# Designing a minibinder against a DUF3168 protein

The target was a DUF3168 domain-containing protein from Sphingomonadales.

Target sequence: MLADAIFQRLSGYAGLSALVGSRIYPSRAADGAGTPYVVHSEAAPIDQVPDLDGVGDLVEVRVQVDAWAETAITARQVGDQVRAALDDFTGTVGGVAIAHVTIAGGFDDYDADVSPILYRRTTDFTVTMNV

Starting binder: SEPKYYLEFRKIMKSPKKAKEFLDKNADELTKLVEEKISKNYTEEEYDSLSLKERLEIPAEVLLELVKKEQNQ

The structures and binding effects described here, however believable, were computed and not measured.

## Round 1: Y6F, Y47R and D48P

Together, Y6F, Y47R and D48P were predicted to hurt binding badly. Binder Tyr6 had rested against target Ala14 and Gly15, Tyr47 had hydrogen-bonded to target Gln77, and Asp48 had formed a salt bridge with target Arg76. The variant could not be placed reliably. Losing an acid and adding a base near Arg76 may have contributed, as may proline in a helix. The starting design remained the baseline.

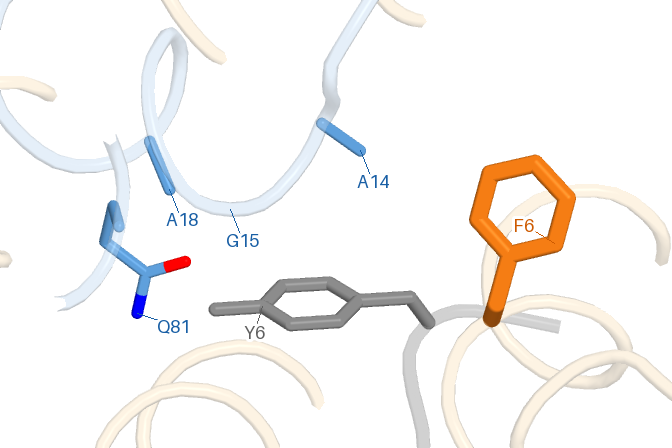
Y6F laid onto the earlier pose near target Ala14, Gly15, Ala18 and Gln81, with the old side chain gray, the new one orange and target residues blue. The close-ups each come from a single predicted structure, whose polar contacts are dashed; a bond that most other predictions lack is treated as absent in the text.

## Round 2: T31A, I38S and R55Y

Computed affinity following T31A, I38S and R55Y turned out far lower. Binder Thr31 had hydrogen-bonded to the target's Leu19 backbone, Ile38 had covered target Ile73 and Gln77, and Arg55 had paired with target Asp80. No trustworthy pose emerged, and the replacements removed a hydroxyl, hydrophobic bulk and a charge all at once, so blame could not be assigned.

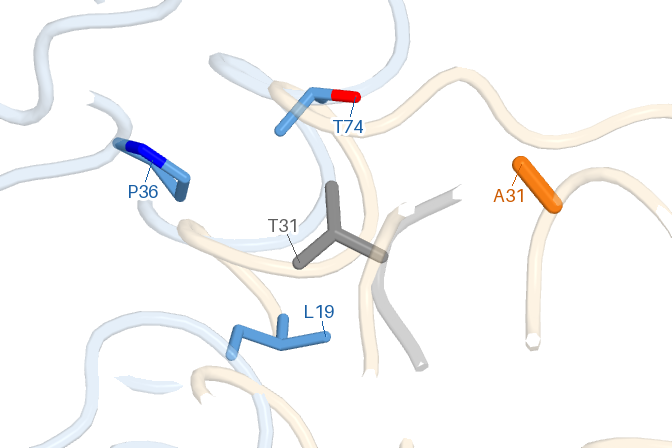
T31A laid onto the earlier pose beside target Leu19, Pro36 and Thr74.

## Round 3: Y6T

Y6T was expected to weaken the complex. In the binder's first helix, threonine only grazed target Ala14 and Gly15, where tyrosine had fitted closely, and binder Glu2 lost its hold on target Tyr13 and Ala14. Small target residues leave an open surface, which probably needed a large side chain to cover it.

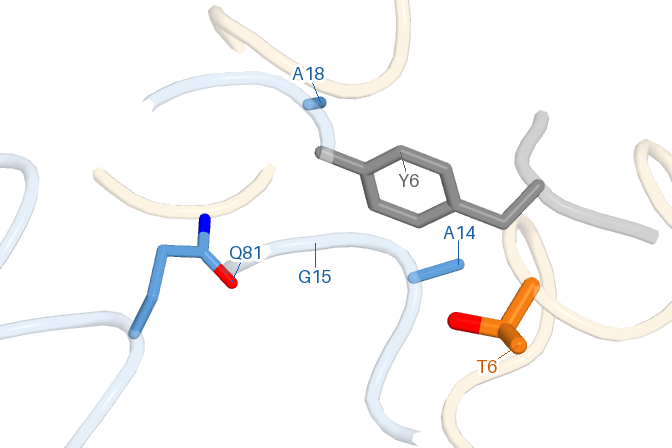
Y6T near target Ala14, Gly15, Ala18 and Gln81.

## Round 4: L23V, A27G and L52Y

In the prediction, L23V, A27G and L52Y seemed to hurt binding. In the binder's second helix, Val23 kept target Ser17 but lost Ala14 and Ala18, while Gly27 gave up alanine's light contact. Binder Tyr52 added a hydrogen bond to the target's Ala84 backbone. Any benefit was apparently outweighed, perhaps because valine and glycine are both smaller and poorer helix formers than the residues they replaced.

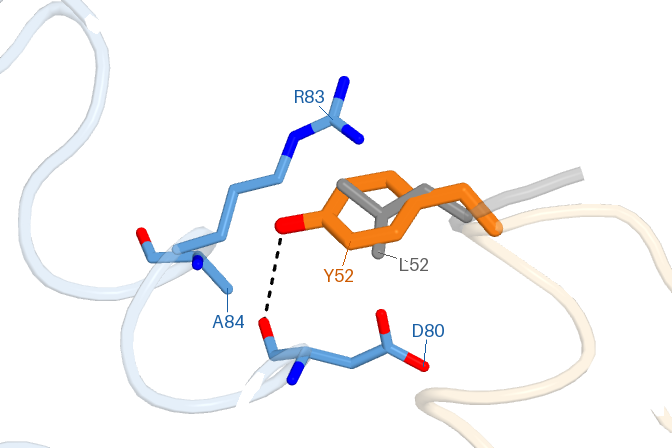
L52Y beside target Asp80, Arg83 and Ala84.

## Round 5: R10L, K20N and P59Q

After R10L, K20N and P59Q, predicted affinity fell steeply, and the binder's position became uncertain. Binder Arg10 and Lys20 had only skimmed the target, whereas Pro59, in the fourth helix, had sat against target Gln77. Exchanging that compact ring for a longer polar chain was a plausible cause, but was not tested alone.

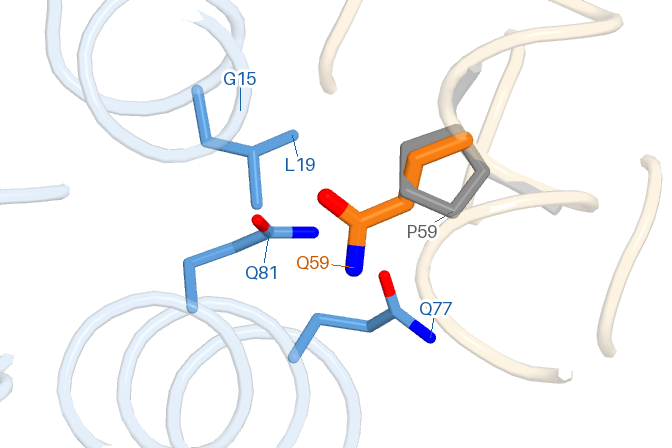
P59Q laid onto the earlier pose near target Gly15, Leu19, Gln77 and Gln81.

## Round 6: E61K

E61K was expected to strengthen the complex. Neither residue at binder position 61 made lasting contact with the target, and binder Glu2 even lost its hydrogen bond to target Ala14, so the contacts did not explain the gain. Reversing the charge may have eased repulsion within the binder. This variant became the baseline.

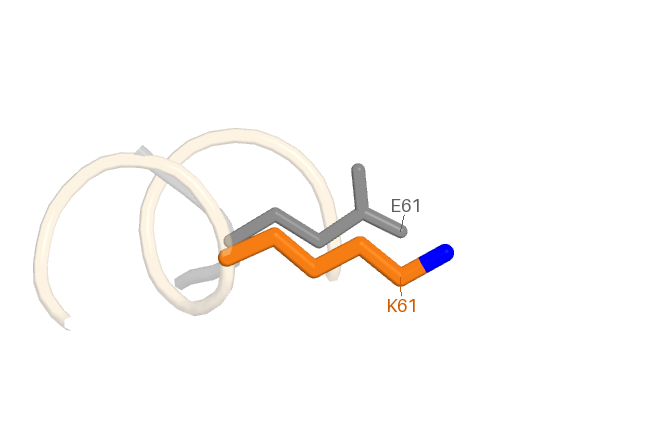
E61K, with no target residue close enough to draw.

## Round 7: L23V, L30G and L52A

L23V, L30G and L52A appeared very damaging to modelled binding. Binder Val23 lost target Ala18, as did Gly30, and Ala52 no longer reached target Asp80 or Arg83. Shrinking these leucines probably stripped away nonpolar cover at both ends of the contact surface, though their separate effects were unresolved.

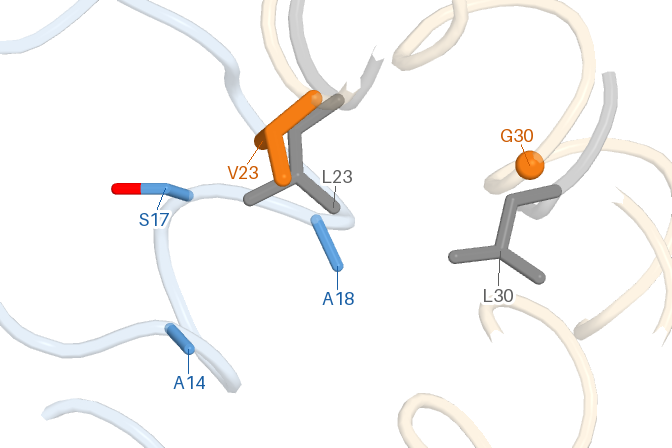
L23V and L30G near target Ala14, Ser17 and Ala18.

## Round 8: E29K, E35Q and Y47F

Predicted affinity following E29K, E35Q and Y47F was much lower. Binder position 29 stayed clear of the target. Binder Gln35 hydrogen-bonded to target Thr74 instead of Thr71, and Phe47 still lay against target Ile73 but lacked the hydroxyl that had bonded to Gln77. This suggested that the polar groups mattered, since both interface replacements roughly preserved shape.

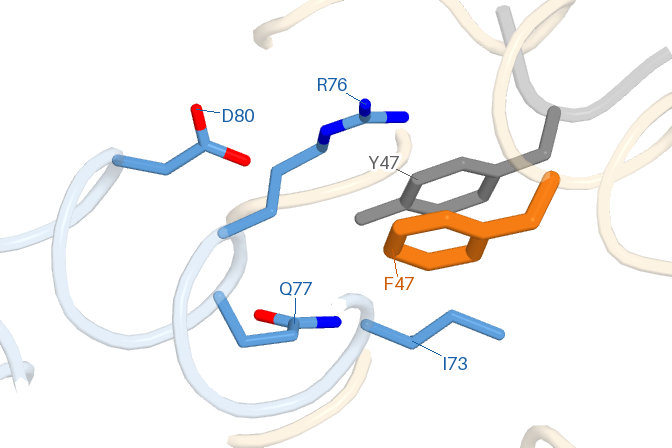
Y47F among target Ile73, Arg76, Gln77 and Asp80.

## Round 9: L7E and L56A

L7E and L56A were expected to tighten the complex. Binder position 7 was off the interface. Ala56 gave up leucine's contacts with target Asp80, Gln81 and Ala84, but its backbone hydrogen-bonded to Gln81, and binder Tyr47 gained a hydrogen bond to target Asp80. Less bulk may have let the helix settle differently, although L7E could also have been responsible. Both entered the baseline.

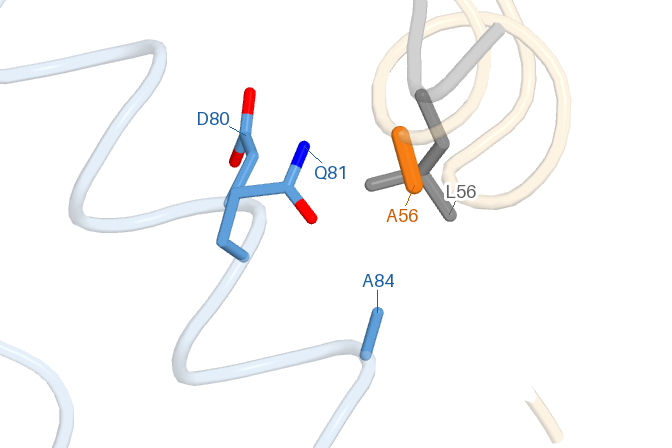
L56A beside target Asp80, Gln81 and Ala84.

## Round 10: S1G and A56Y

S1G and A56Y seemed to impair predicted binding severely, leaving no dependable pose. The backbones of binder Ser1 and Ala56 had hydrogen-bonded to target Tyr13 and Gln81, respectively. Position 56 had accommodated leucine and alanine, so tyrosine may have been too bulky, though a more flexible glycine terminus could have contributed.

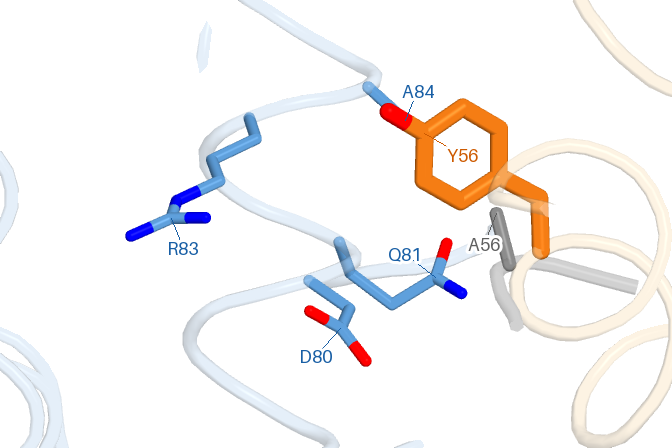
A56Y near target Asp80, Gln81, Arg83 and Ala84.

## Round 11: M13F

Computed affinity following M13F dropped sharply. This binder loop position had no persistent target contact with either side chain. Binder Glu35 lost its hydrogen bond to target Thr74, hinting at an indirect shift, but the contacts hardly accounted for so large a fall.

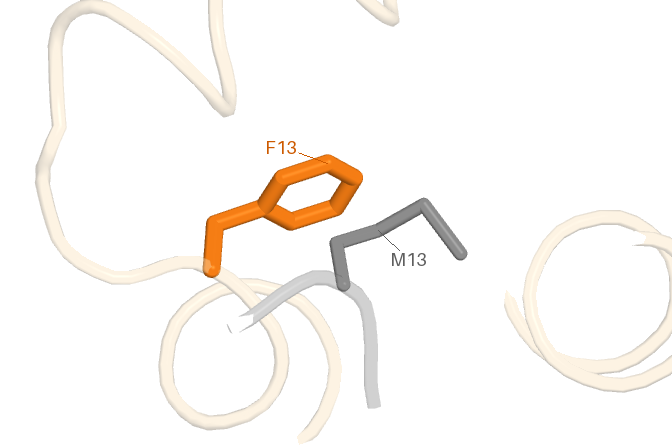
M13F, with no target residue within drawing range.

## Round 12: E2D, L30Y and R55M

E2D, L30Y and R55M were expected to weaken the complex greatly, and no convincing arrangement was found. Binder Glu2 had reached target Tyr13 and Ala14, Leu30 had nestled against target Ala18 and Leu19, and Arg55 had formed a salt bridge with target Asp80. A shorter acid, a crowding ring or the missing charge could each have been at fault.

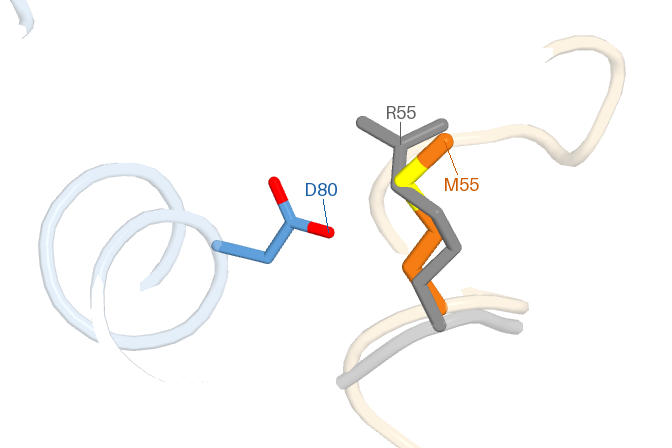
R55M beside target Asp80.

## Round 13: T43S

T43S looked neutral for predicted binding. Position 43 lay in a binder loop off the interface, and serine preserved its hydroxyl. Binder Thr31 lost contact with target Thr74 at no evident cost, and the baseline kept Thr43.

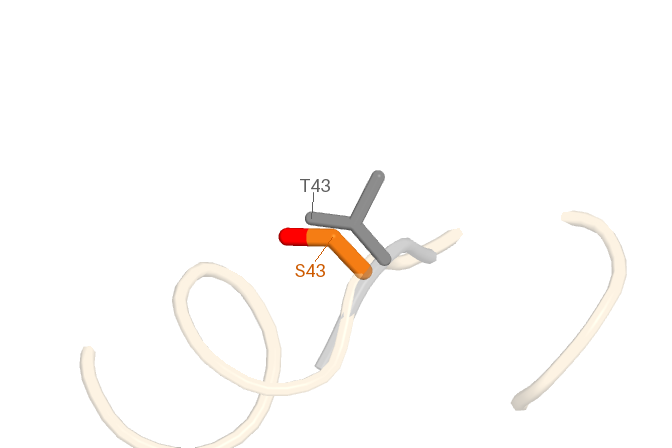
T43S, with no target residue near enough to show.

## Round 14: Y5E, M13F and E29K

Predicted affinity following Y5E, M13F and E29K turned out higher, and all three joined the baseline. None of these binder positions consistently touched the target, and binder Ser1 lost its backbone hydrogen bond to target Tyr13, so the contacts offered no explanation. M13F alone had fared badly on the same baseline, which suggested that its effect depended on one or both companions.

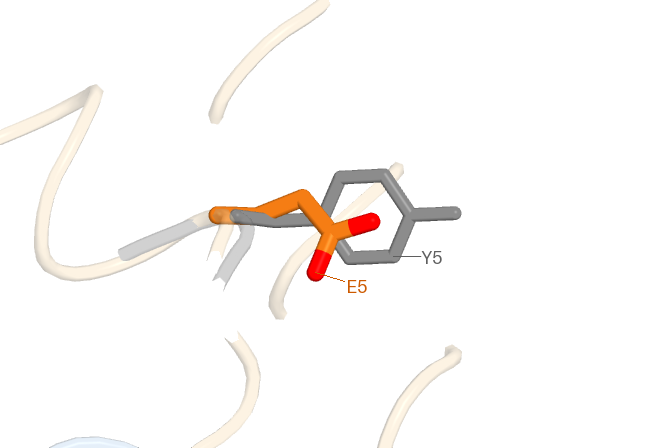
Y5E, with no target residue close enough to draw.

## Round 15: S1N, L23F and V34L

S1N, L23F and V34L were expected to loosen the complex considerably. Binder Asn1, like serine, only brushed target Tyr13. Binder Phe23 extended its contact from target Ala18 to Ala14 and Ser17, but Leu34 lost valine's close fit against target Gln77. The backbone hydrogen bonds from binder Arg55 and Ala56 to target Gln77 and Gln81 also disappeared, suggesting that added bulk had disturbed the fit.

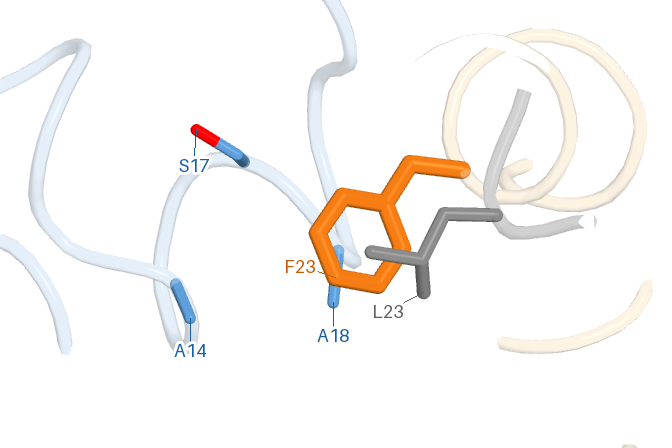
L23F against target Ala14, Ser17 and Ala18.

## Round 16: D24E, L63A and E70L

D24E, L63A and E70L seemed to help binding in the prediction. Binder Glu24, one carbon longer than aspartate, reached target Gly21, while positions 63 and 70 stayed off the interface. Nearby, binder Leu23 regained target Ala14 and Ser17, and Ala27 settled against target Leu19. A better seated second helix was a plausible reason, though no single replacement could be credited. All three were carried into the baseline.

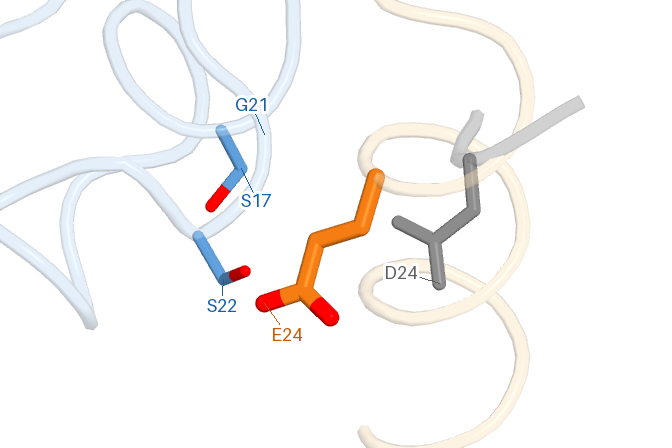
D24E near target Ser17, Gly21 and Ser22.

## Round 17: E24D and R55Q

Modelled affinity following E24D and R55Q was far lower. Binder Asp24 kept target Gly21 and added a hydrogen bond to Ser17. Binder Gln55 hydrogen-bonded to target Asp80 but could not form arginine's salt bridge. That charge pair was the likelier loss, even though arginine had sat near the like-charged target Arg121, but the reversal at position 24 could not be excluded.

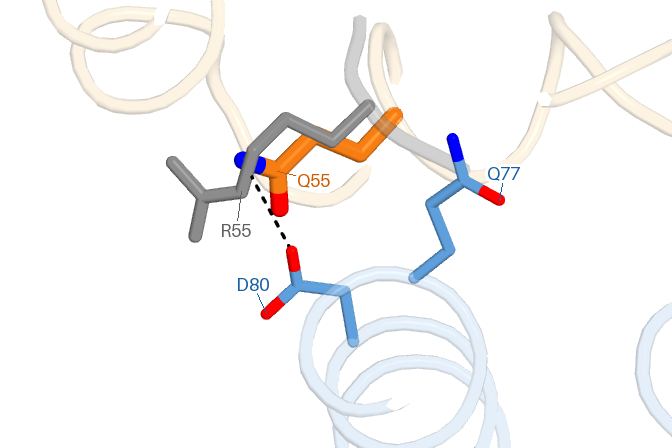
R55Q beside target Gln77 and Asp80.

## Round 18: K20H, L23F and A27F

K20H, L23F and A27F were expected to weaken the complex. Binder His20 remained peripheral, and Phe23 touched the same target residues as leucine. Binder Phe27 spread from target Leu19 onto Val20, Gly21 and Arg23, while the salt bridge between binder Asp28 and target Arg23 vanished. The ring may have displaced that pairing, and the broader contact brought no net predicted benefit.

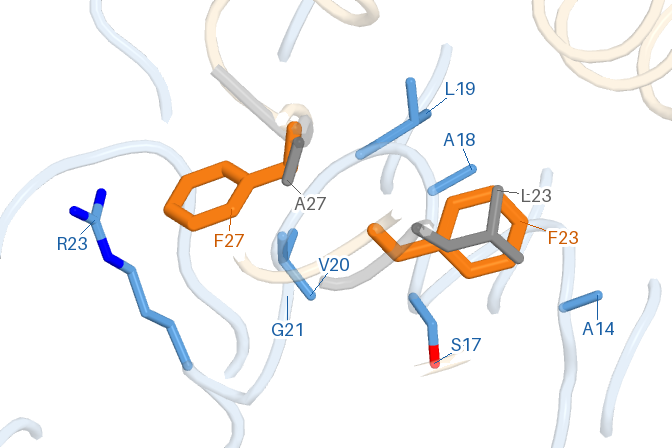
A27F and L23F along target Ala14, Ser17, Ala18, Leu19, Val20, Gly21 and Arg23.

## Round 19: S1T, E2K and L52M

S1T, E2K and L52M seemed to harm predicted binding heavily. Binder Thr1 remained marginal, and Met52 preserved leucine's contacts with target Asp80, Arg83 and Ala84. Binder Lys2, however, lost both target Tyr13 and the hydrogen bond to the Ala14 backbone. That made the charge reversal the leading suspect, although binder Ala27 and Pro59 also slipped off target Leu19.

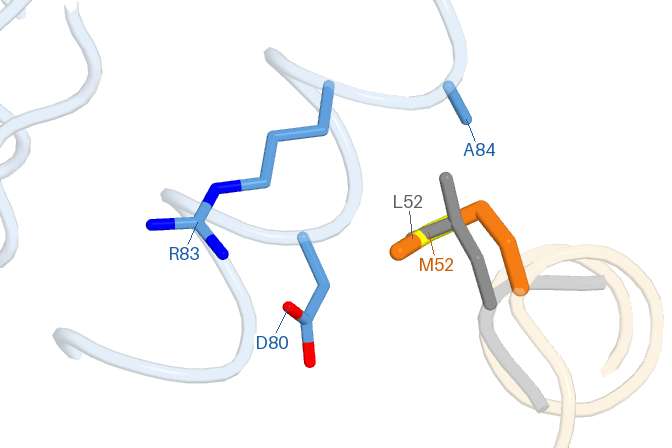
L52M beside target Asp80, Arg83 and Ala84.

## The final design

The round 16 baseline was the best overall, with a confidently modelled interface and far better predicted binding than the start. It carried Y5E, L7E, M13F, D24E, E29K, L56A, E61K, L63A and E70L.

Final binder: SEPKEYEEFRKIFKSPKKAKEFLEKNADKLTKLVEEKISKNYTEEEYDSLSLKERAEIPAKVALELVKKLQNQ

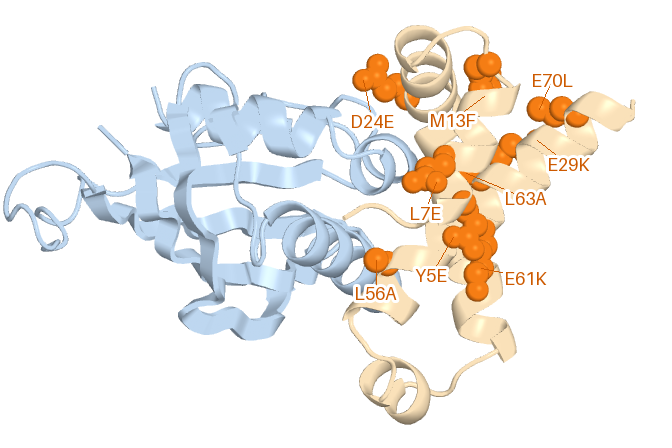
The final complex, with the target pale blue, the binder pale orange and side chains that differ from the start as orange spheres.

## What this target wants from a binder

Along the target's Tyr13 to Arg23 stretch, the predictions favored a large side chain at binder position 6, leucines at 23 and 30 over the small target residues, and a compact Ala27. Acids suited the edges: binder Glu2 by target Tyr13 and Ala14, Glu24 by Gly21, and Asp28 opposite Arg23.

Around the target's Thr71 to Ala84 stretch, they favored nonpolar binder Val34, Ile38 and Pro59 around Gln77, Leu52 near Arg83, and a small residue at 56. The polar partners were binder Thr31 for the target's Leu19 backbone, Glu35 for Thr71 and Thr74, Glu44 for Arg76, Tyr47 for Gln77 and Asp80, and Arg55 for Asp80.

The predictions disfavored shrinking Tyr6 or the leucines at 23, 30 and 52, adding aromatic bulk at 23, 27, 30 or 56, and removing the acid at 2, the hydroxyl at 47 or the charge at 55. Most of these preferences were inferred from combined replacements and remained tentative. Every predicted gain included a replacement away from the interface, so the rest of the binder deserved attention too.